# Minibinder design review: an AsnC family transcriptional regulator

The binder covers an exposed β-strand of its target, an AsnC family transcriptional regulator from Rhodobacterales, together with a neighboring helix and the nonpolar patch between them. Nothing here has been assayed: structures and effects on binding are all model predictions.

Target sequence: MNKTIAHPAKMDETDRRIIDALQRDGRLSNVELANRVGLSPTPCLRRVRRLEETGAITGYRAELGRAAVGLTLTVFVEITVTRHTRGNADEVEAALANVPGLVACHMVSGNADFLAEMAVADLPAYERVLTNHILTIPAVDNVRSNFALRPVRAAQPLQVAAHHID

Starting binder, 81 residues: GRKIATAVYRKDSTREEGIRGVEDLLRRVEEDPEIDNLFVSLEVDAKNPETKRIFFELLRRLEEVFAEFWRNMREREERRR

Modelled complex:
Amino acid sequence: MNKTIAHPAKMDETDRRIIDALQRDGRLSNVELANRVGLSPTPCLRRVRRLEETGAITGYRAELGRAAVGLTLTVFVEITVTRHTRGNADEVEAALANVPGLVACHMVSGNADFLAEMAVADLPAYERVLTNHILTIPAVDNVRSNFALRPVRAAQPLQVAAHHID
Amino acid sequence: GRKIATAVYRKDSTREEGIRGVEDLLRRVEEDPEIDNLFVSLEVDAKNPETKRIFFELLRRLEEVFAEFWRNMREREERRR
Repeated sequence: MNKTIAHPAKMDETDRRIIDALQRDGRLSNVELANRVGLSPTPCLRRVRRLEETGAITGYRAELGRAAVGLTLTVFVEITVTRHTRGNADEVEAALANVPGLVACHMVSGNADFLAEMAVADLPAYERVLTNHILTIPAVDNVRSNFALRPVRAAQPLQVAAHHID
Repeated sequence: GRKIATAVYRKDSTREEGIRGVEDLLRRVEEDPEIDNLFVSLEVDAKNPETKRIFFELLRRLEEVFAEFWRNMREREERRR
């Protein structure tokens, strides 16, 4: 075995089927889940607990329809850092951690340094977040706002392959 | 097969170019109710107050664009009944 290859949490095909089912319906009872994956309830529960403990399942959340809850505006925000030093990048990353309405943020390759996804109520709400929380960050050089109004398909279940088990 | 209307404002664009871009976007949305996606990209130089001012001016104009877009989407949904 190549010791430089880090394997994610070891999962067999039954584990893969469990996480596939739960990604599609996180409210399945243990009995329903066990039936779907071909297990009795006790071993199914043991596997789910292990998947939670190892971090393969990080949590369960309600999935919201943004329009239904008044978050009608999605903005993809490209942020460029003044001089690409580790200190400047760290400053921006730290400041972005608590920006209201920020759904996700990644450090990215390309001309921008960060790509943030924001879900806000409307344009005035977005303006306030920009003015108060993003454009005030000293190490931010440039911000490019990309407005996407139409909801895109809900997040897909992650495609996870079963791993070899010794 | 989806129709997207796009407007882009870069930080080295003039104010007039920015305003014309958003106004052209509104015209396209008004003229083609089959447009079902908007992609609007506005750039702000964080250290330049003039680009901030222009950006916020463009945001105000975008409200009309979004209103027209949503009107078209509602009308399309009603036709599917």

The binder's second strand pairs with the target's strand, backbone to backbone, from target Asp141 to Phe147. Its second helix lies alongside, against target Leu123, Glu127, Leu130, Leu135, Phe147 and Leu149. Each candidate mutates the working design, the best binder so far, and is compared with it.

## 1. L42I

In the L42I variant, predicted recognition of the target is intact. Like leucine, isoleucine at this position on the binder's second strand hydrogen-bonds through its backbone to target Ser145 and packs against Phe147. Similar size and hydrophobicity probably make the two interchangeable. The working design keeps Leu42.

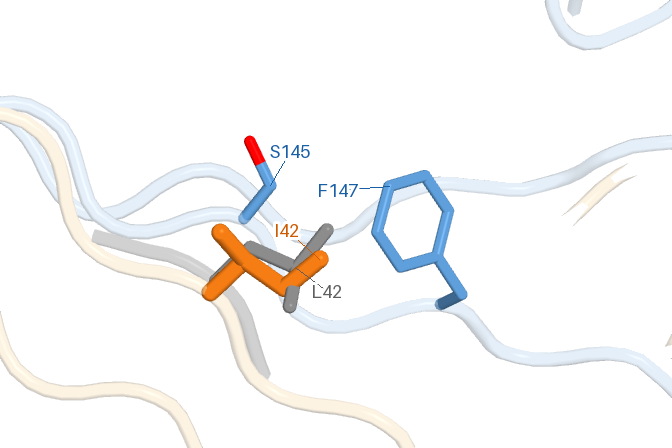
L42I beside target Ser145 and Phe147, with the old side chain gray, the new one orange and target residues blue. Throughout, dashed lines are the polar contacts of just the one model drawn; the discussion ignores those that don't recur across predictions.

## 2. S41A/E43P/W70L

The S41A/E43P/W70L variant's modelled grip on the target is far looser than before. In the working design, strand residue Ser41 hydrogen-bonds to target Arg144 and Asn146, Glu43 hydrogen-bonds to Asn142, and Trp70 on the second helix rests on Leu149. The variant cannot be placed reliably and is dropped. Alanine lacks serine's hydroxyl and proline tends to disrupt strands, but neither can be blamed alone.

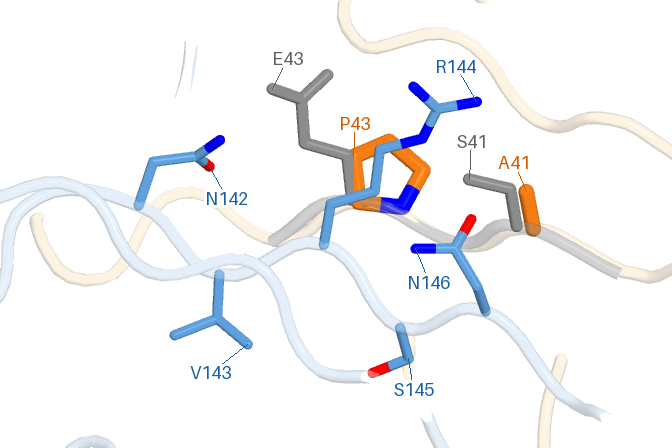
E43P and S41A with target Asn142 through Asn146.

## 3. F39Q/V44W/M73E

What F39Q/V44W/M73E produces is weaker predicted binding. The binder's strand residue Phe39 and helix residue Met73 have no steady target contact, whereas Val44 pairs with the backbone of target Val143. Tryptophan may be too bulky there, although the variant's position is too uncertain to confirm that. The working design stands.

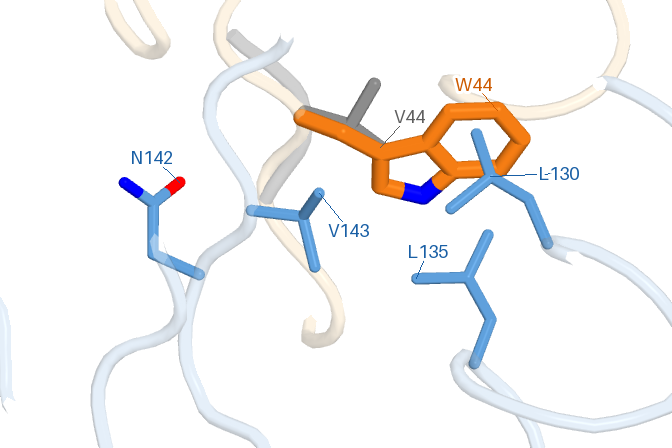
V44W with target Leu130, Leu135, Asn142 and Val143.

## 4. F69S

F69S leaves predicted affinity for the target as is. Phe69, on the binder's second helix, only grazes target Leu149, and serine makes no lasting contact. The ring apparently contributes little at this edge of the interface. The mutation is not carried forward.

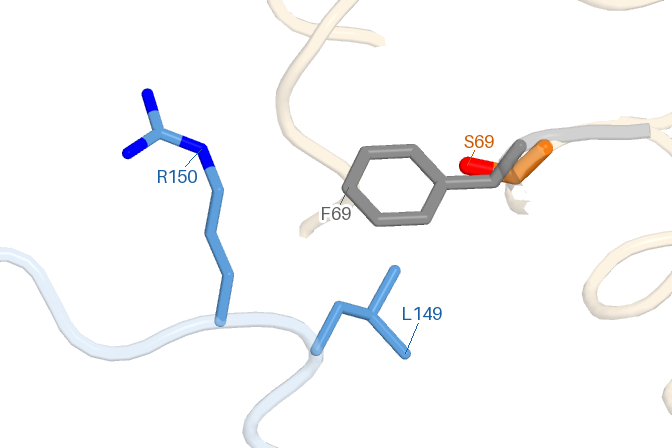
F69S near target Leu149 and Arg150.

## 5. R10Y/V40N/V44M

In the R10Y/V40N/V44M variant, predicted recognition of the target is much poorer. Binder loop residue Arg10 has no steady contact to lose, but Val40 and Val44 pair with target Phe147 and Val143, and Val40 also packs against the Phe147 ring. No dependable binding arrangement emerges. Replacing two strand-favoring valines, one with a polar residue, plausibly undermines the pairing. The candidate is discarded.

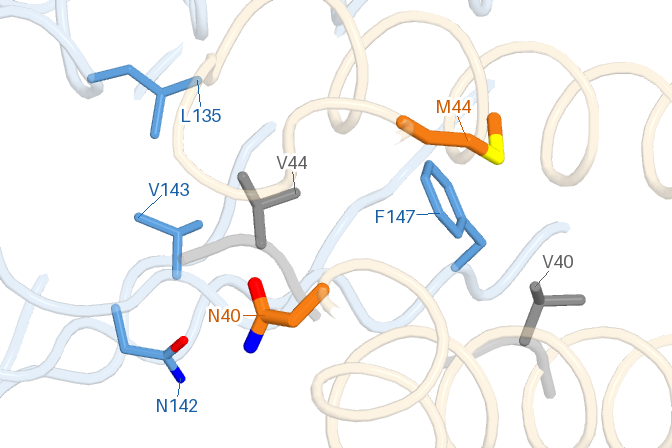
V44M and V40N, laid onto the earlier design's pose, with target Leu135, Asn142, Val143 and Phe147.

## 6. E63V

The E63V variant's computed grip is no tighter or looser than before. On the binder's second helix, valine packs against target Leu123 as glutamate does, suggesting that this contact needs no charge. Elsewhere, binder Arg2 is no longer close to the like-charged target Arg150, without evident benefit. Glu63 stays.

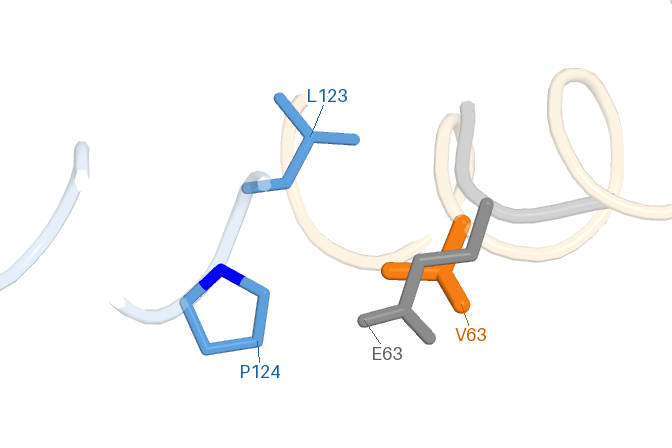
E63V beside target Leu123 and Pro124.

## 7. E63R/W70R/M73E

E63R/W70R/M73E produces tighter predicted binding. All three positions lie on the binder's second helix. Arg63 reaches target Pro124 as well as Leu123. Arg70 trades tryptophan's packing on target Leu149 for a hydrogen bond to that residue's backbone, a job that suits a long, flexible donor. Position 73 still has no steady contact, while binder Phe56 takes over from Lys52 against target Leu135.

This becomes the working design, though the comparison cannot apportion credit among the mutations.

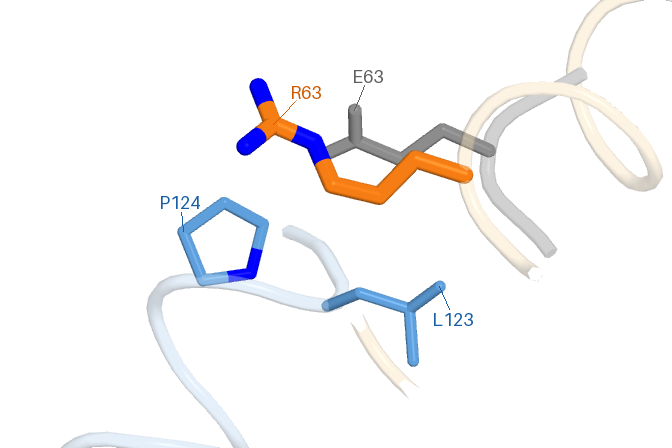
E63R beside target Leu123 and Pro124.

## 8. R63E

Reverting with R63E leaves predicted affinity unchanged. The binder's glutamate now packs against both target Leu123 and Pro124, just as arginine does, presumably through the carbon stem they share. The preceding gain therefore probably comes from W70R, M73E or both. The working design retains Arg63.

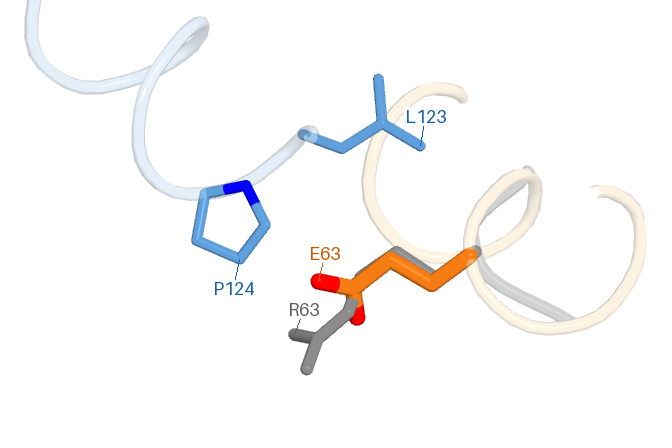
R63E beside target Leu123 and Pro124.

## 9. V44I/F55Y/F69L

In the V44I/F55Y/F69L variant, modelled recognition is much poorer. On the binder's strand, Ile44 keeps its backbone bond to target Val143 but packs against Leu130 and Leu135 instead of Val143. On the helix, Tyr55 meets target Leu130 as phenylalanine does, and position 69 still just brushes Leu149.

Other contacts shift: binder Lys52 replaces Phe56 at target Leu135, Phe66 leaves Phe147, and Arg70 loses its bond to Leu149. Extra bulk at 44 or a hydroxyl at 55 may unsettle the helix, but neither is tested alone. The mutations are dropped.

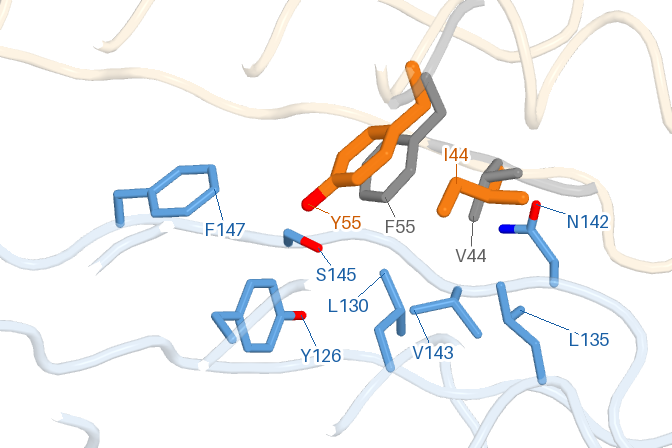
V44I and F55Y among target Tyr126, Leu130, Leu135, Asn142, Val143, Ser145 and Phe147.

## 10. S13A

The S13A variant's predicted grip is tighter than before. Neither serine nor alanine in this binder loop makes steady contact with the target. A salt bridge appears elsewhere, between binder Arg60 and target Glu127, but the contacts do not reveal how the mutation would cause it. Ala13 joins the working design.

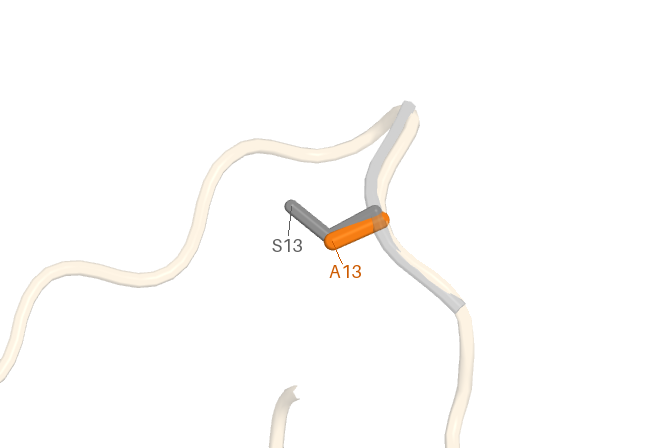
S13A, with no target residue close enough to be drawn.

## 11. R2L/E23R/T51S

R2L/E23R/T51S yields tighter computed binding. Leu2, near the binder's N-terminus, lightly touches target Arg150, where Arg2 has no steady contact in the working design. Positions 23 and 51, on the first and second helices, stay clear of the target. Binder Lys11 gains a hydrogen bond to target Asn142, and Ser41 regains one to Arg144.

Removing a positive charge near Arg150 could help, though no candidate isolates that effect. All three mutations are carried forward.

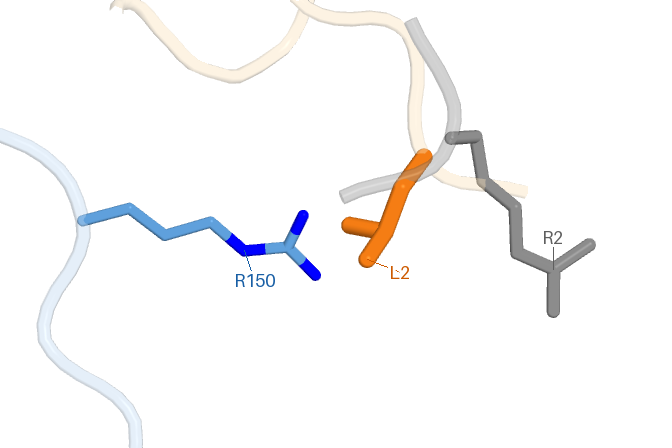
R2L near target Arg150.

## 12. A7L/L26Q/E68Q

A7L/L26Q/E68Q leaves expected affinity as is. These positions sit on the binder's first strand, first helix and second helix, respectively. None engages the target steadily before or after, which fits the neutral result. The working design is unchanged.

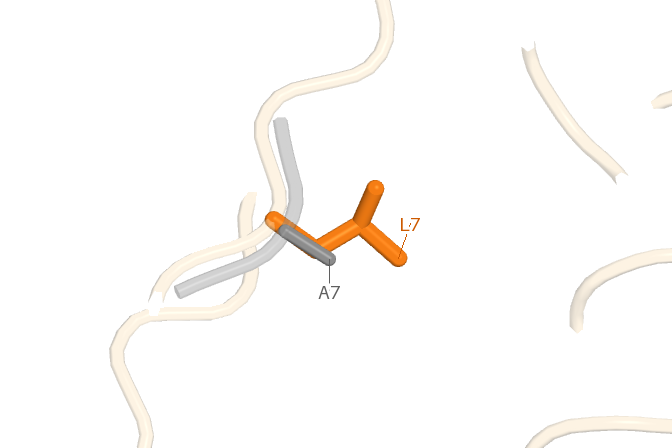
A7L, with no target residue in drawing range.

## 13. Y9W

In the Y9W variant, predicted recognition is intact. Tyr9, on the binder's first strand, has no steady contact, and the larger tryptophan only skims target Arg144. Binder Lys11 loses its hold on target Asn142, while Arg10 no longer sits near the like-charged Arg144. These changes may cancel, or may simply be minor. Tyr9 stays.

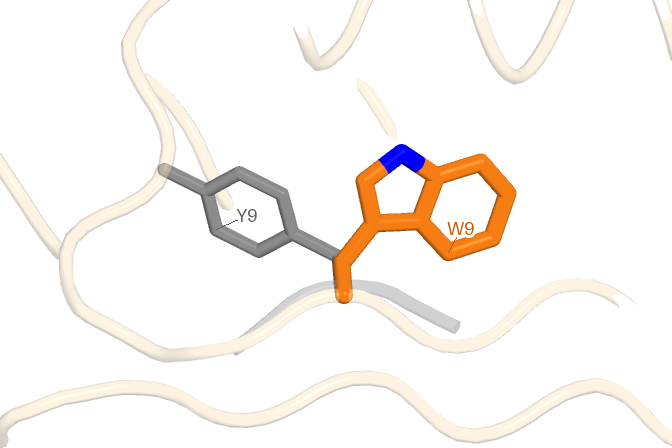
Y9W, with no target residue near enough to be shown.

## 14. L38Q

The L38Q variant's modelled grip is far looser than before. Leu38, on the binder's second strand, packs against target Leu149. Glutamine still lies there, but sets a polar amide against a hydrocarbon side chain, probably paying to shed water with little return.

Binder Arg63 also loses the salt bridge it has by now formed with target Glu127, and a new backbone-mediated bond between binder Asp36 and target Arg150 does not compensate. As a lone mutation, this is direct evidence for keeping Leu38, which the working design does.

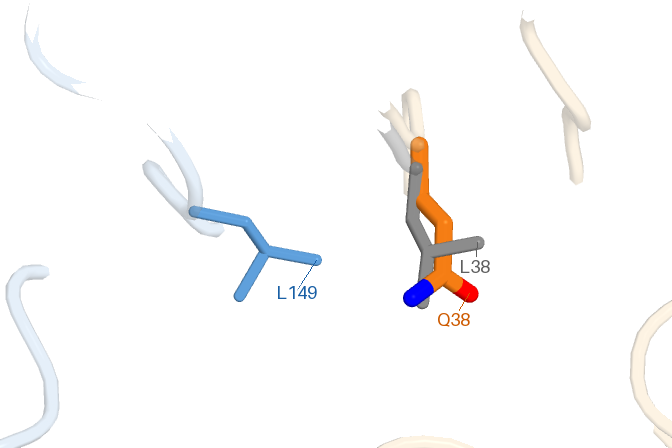
L38Q against target Leu149.

## 15. K11A/L62N/R63T

K11A/L62N/R63T produces much weaker predicted binding. In the binder's loop, Ala11 cannot make lysine's hydrogen bond to target Asn142. On the helix, Asn62 loses leucine's light touch on target Phe147, and Thr63 merely grazes Leu123, giving up Pro124 and the Glu127 salt bridge. Elsewhere, binder Glu43 and Arg70 lose hydrogen bonds to target Asn142 and the Thr72 backbone, while Phe39 and Val44 gain contacts with Asn146 and Asn142.

Earlier candidates tolerate losing the Lys11 bond and varying position 63, so suspicion falls on polar Asn62 beside the nonpolar patch, or on the combination. The candidate is set aside.

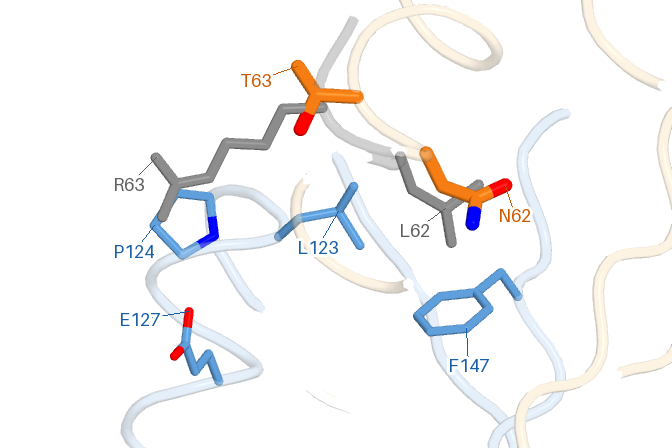
R63T and L62N with target Leu123, Pro124, Glu127 and Phe147.

## 16. K11V/L42Y/R60M

K11V/L42Y/R60M greatly weakens predicted affinity. Valine cannot reproduce binder Lys11's hydrogen bond to target Asn142, nor methionine Arg60's salt bridge to Glu127. Tyrosine may crowd target Phe147 where leucine and isoleucine both fit. With no trustworthy placement for the variant, these remain possibilities, and it is not kept.

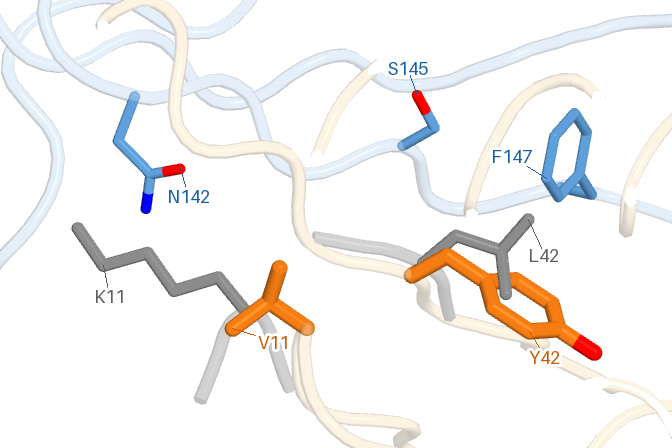
L42Y and K11V with target Asn142, Ser145 and Phe147.

## The final design and what the target wants

The best design is candidate 11, which carries R2L/S13A/E23R/T51S/E63R/W70R/M73E. It is predicted to bind far better than the start, with a confidently modelled interface.

Final sequence: GLKIATAVYRKDATREEGIRGVRDLLRRVEEDPEIDNLFVSLEVDAKNPESKRIFFELLRRLREVFAEFRRNEREREERRR

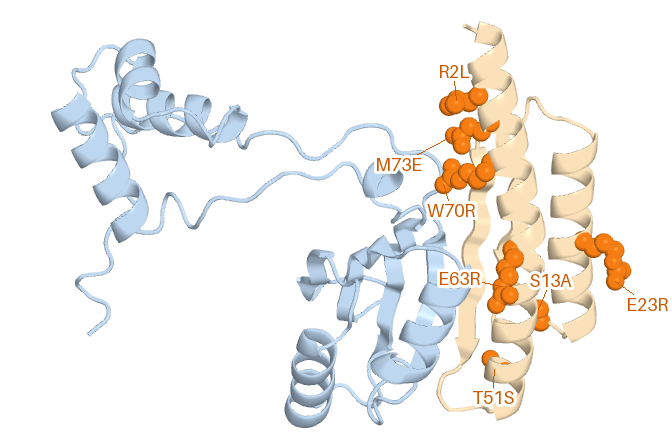
The whole final complex, with the target pale blue, the binder pale orange and side chains that differ from the start as orange spheres.

The predictions favor an intact binder strand, with Val40, Leu42, Val44 and Ala46 pairing along target Phe147, Ser145, Val143 and Asp141. Compact aliphatic side chains suit these positions, and isoleucine also serves at 42. Between them, polar Ser41 and Glu43 engage target Asn142, Arg144 and Asn146.

Hydrophobic cover is also favored, most clearly binder Leu38 on target Leu149. Binder Phe55, Phe56, Leu59 and Phe66 span the patch formed by target Leu123, Leu130, Leu135 and Phe147. At the rim, binder Arg70 bonds to the backbone of target Thr72 and Leu149, and Arg60 and Arg63 pair with Glu127, although position 63 tolerates other residues and position 69 needs no ring.

The clearest thing to avoid is a polar side chain like glutamine at binder position 38. On weaker evidence, from combined mutations only, the predictions also discourage proline in the pairing strand, polar residues at 40 or 62, an aromatic at 42 and anything larger than valine at 44.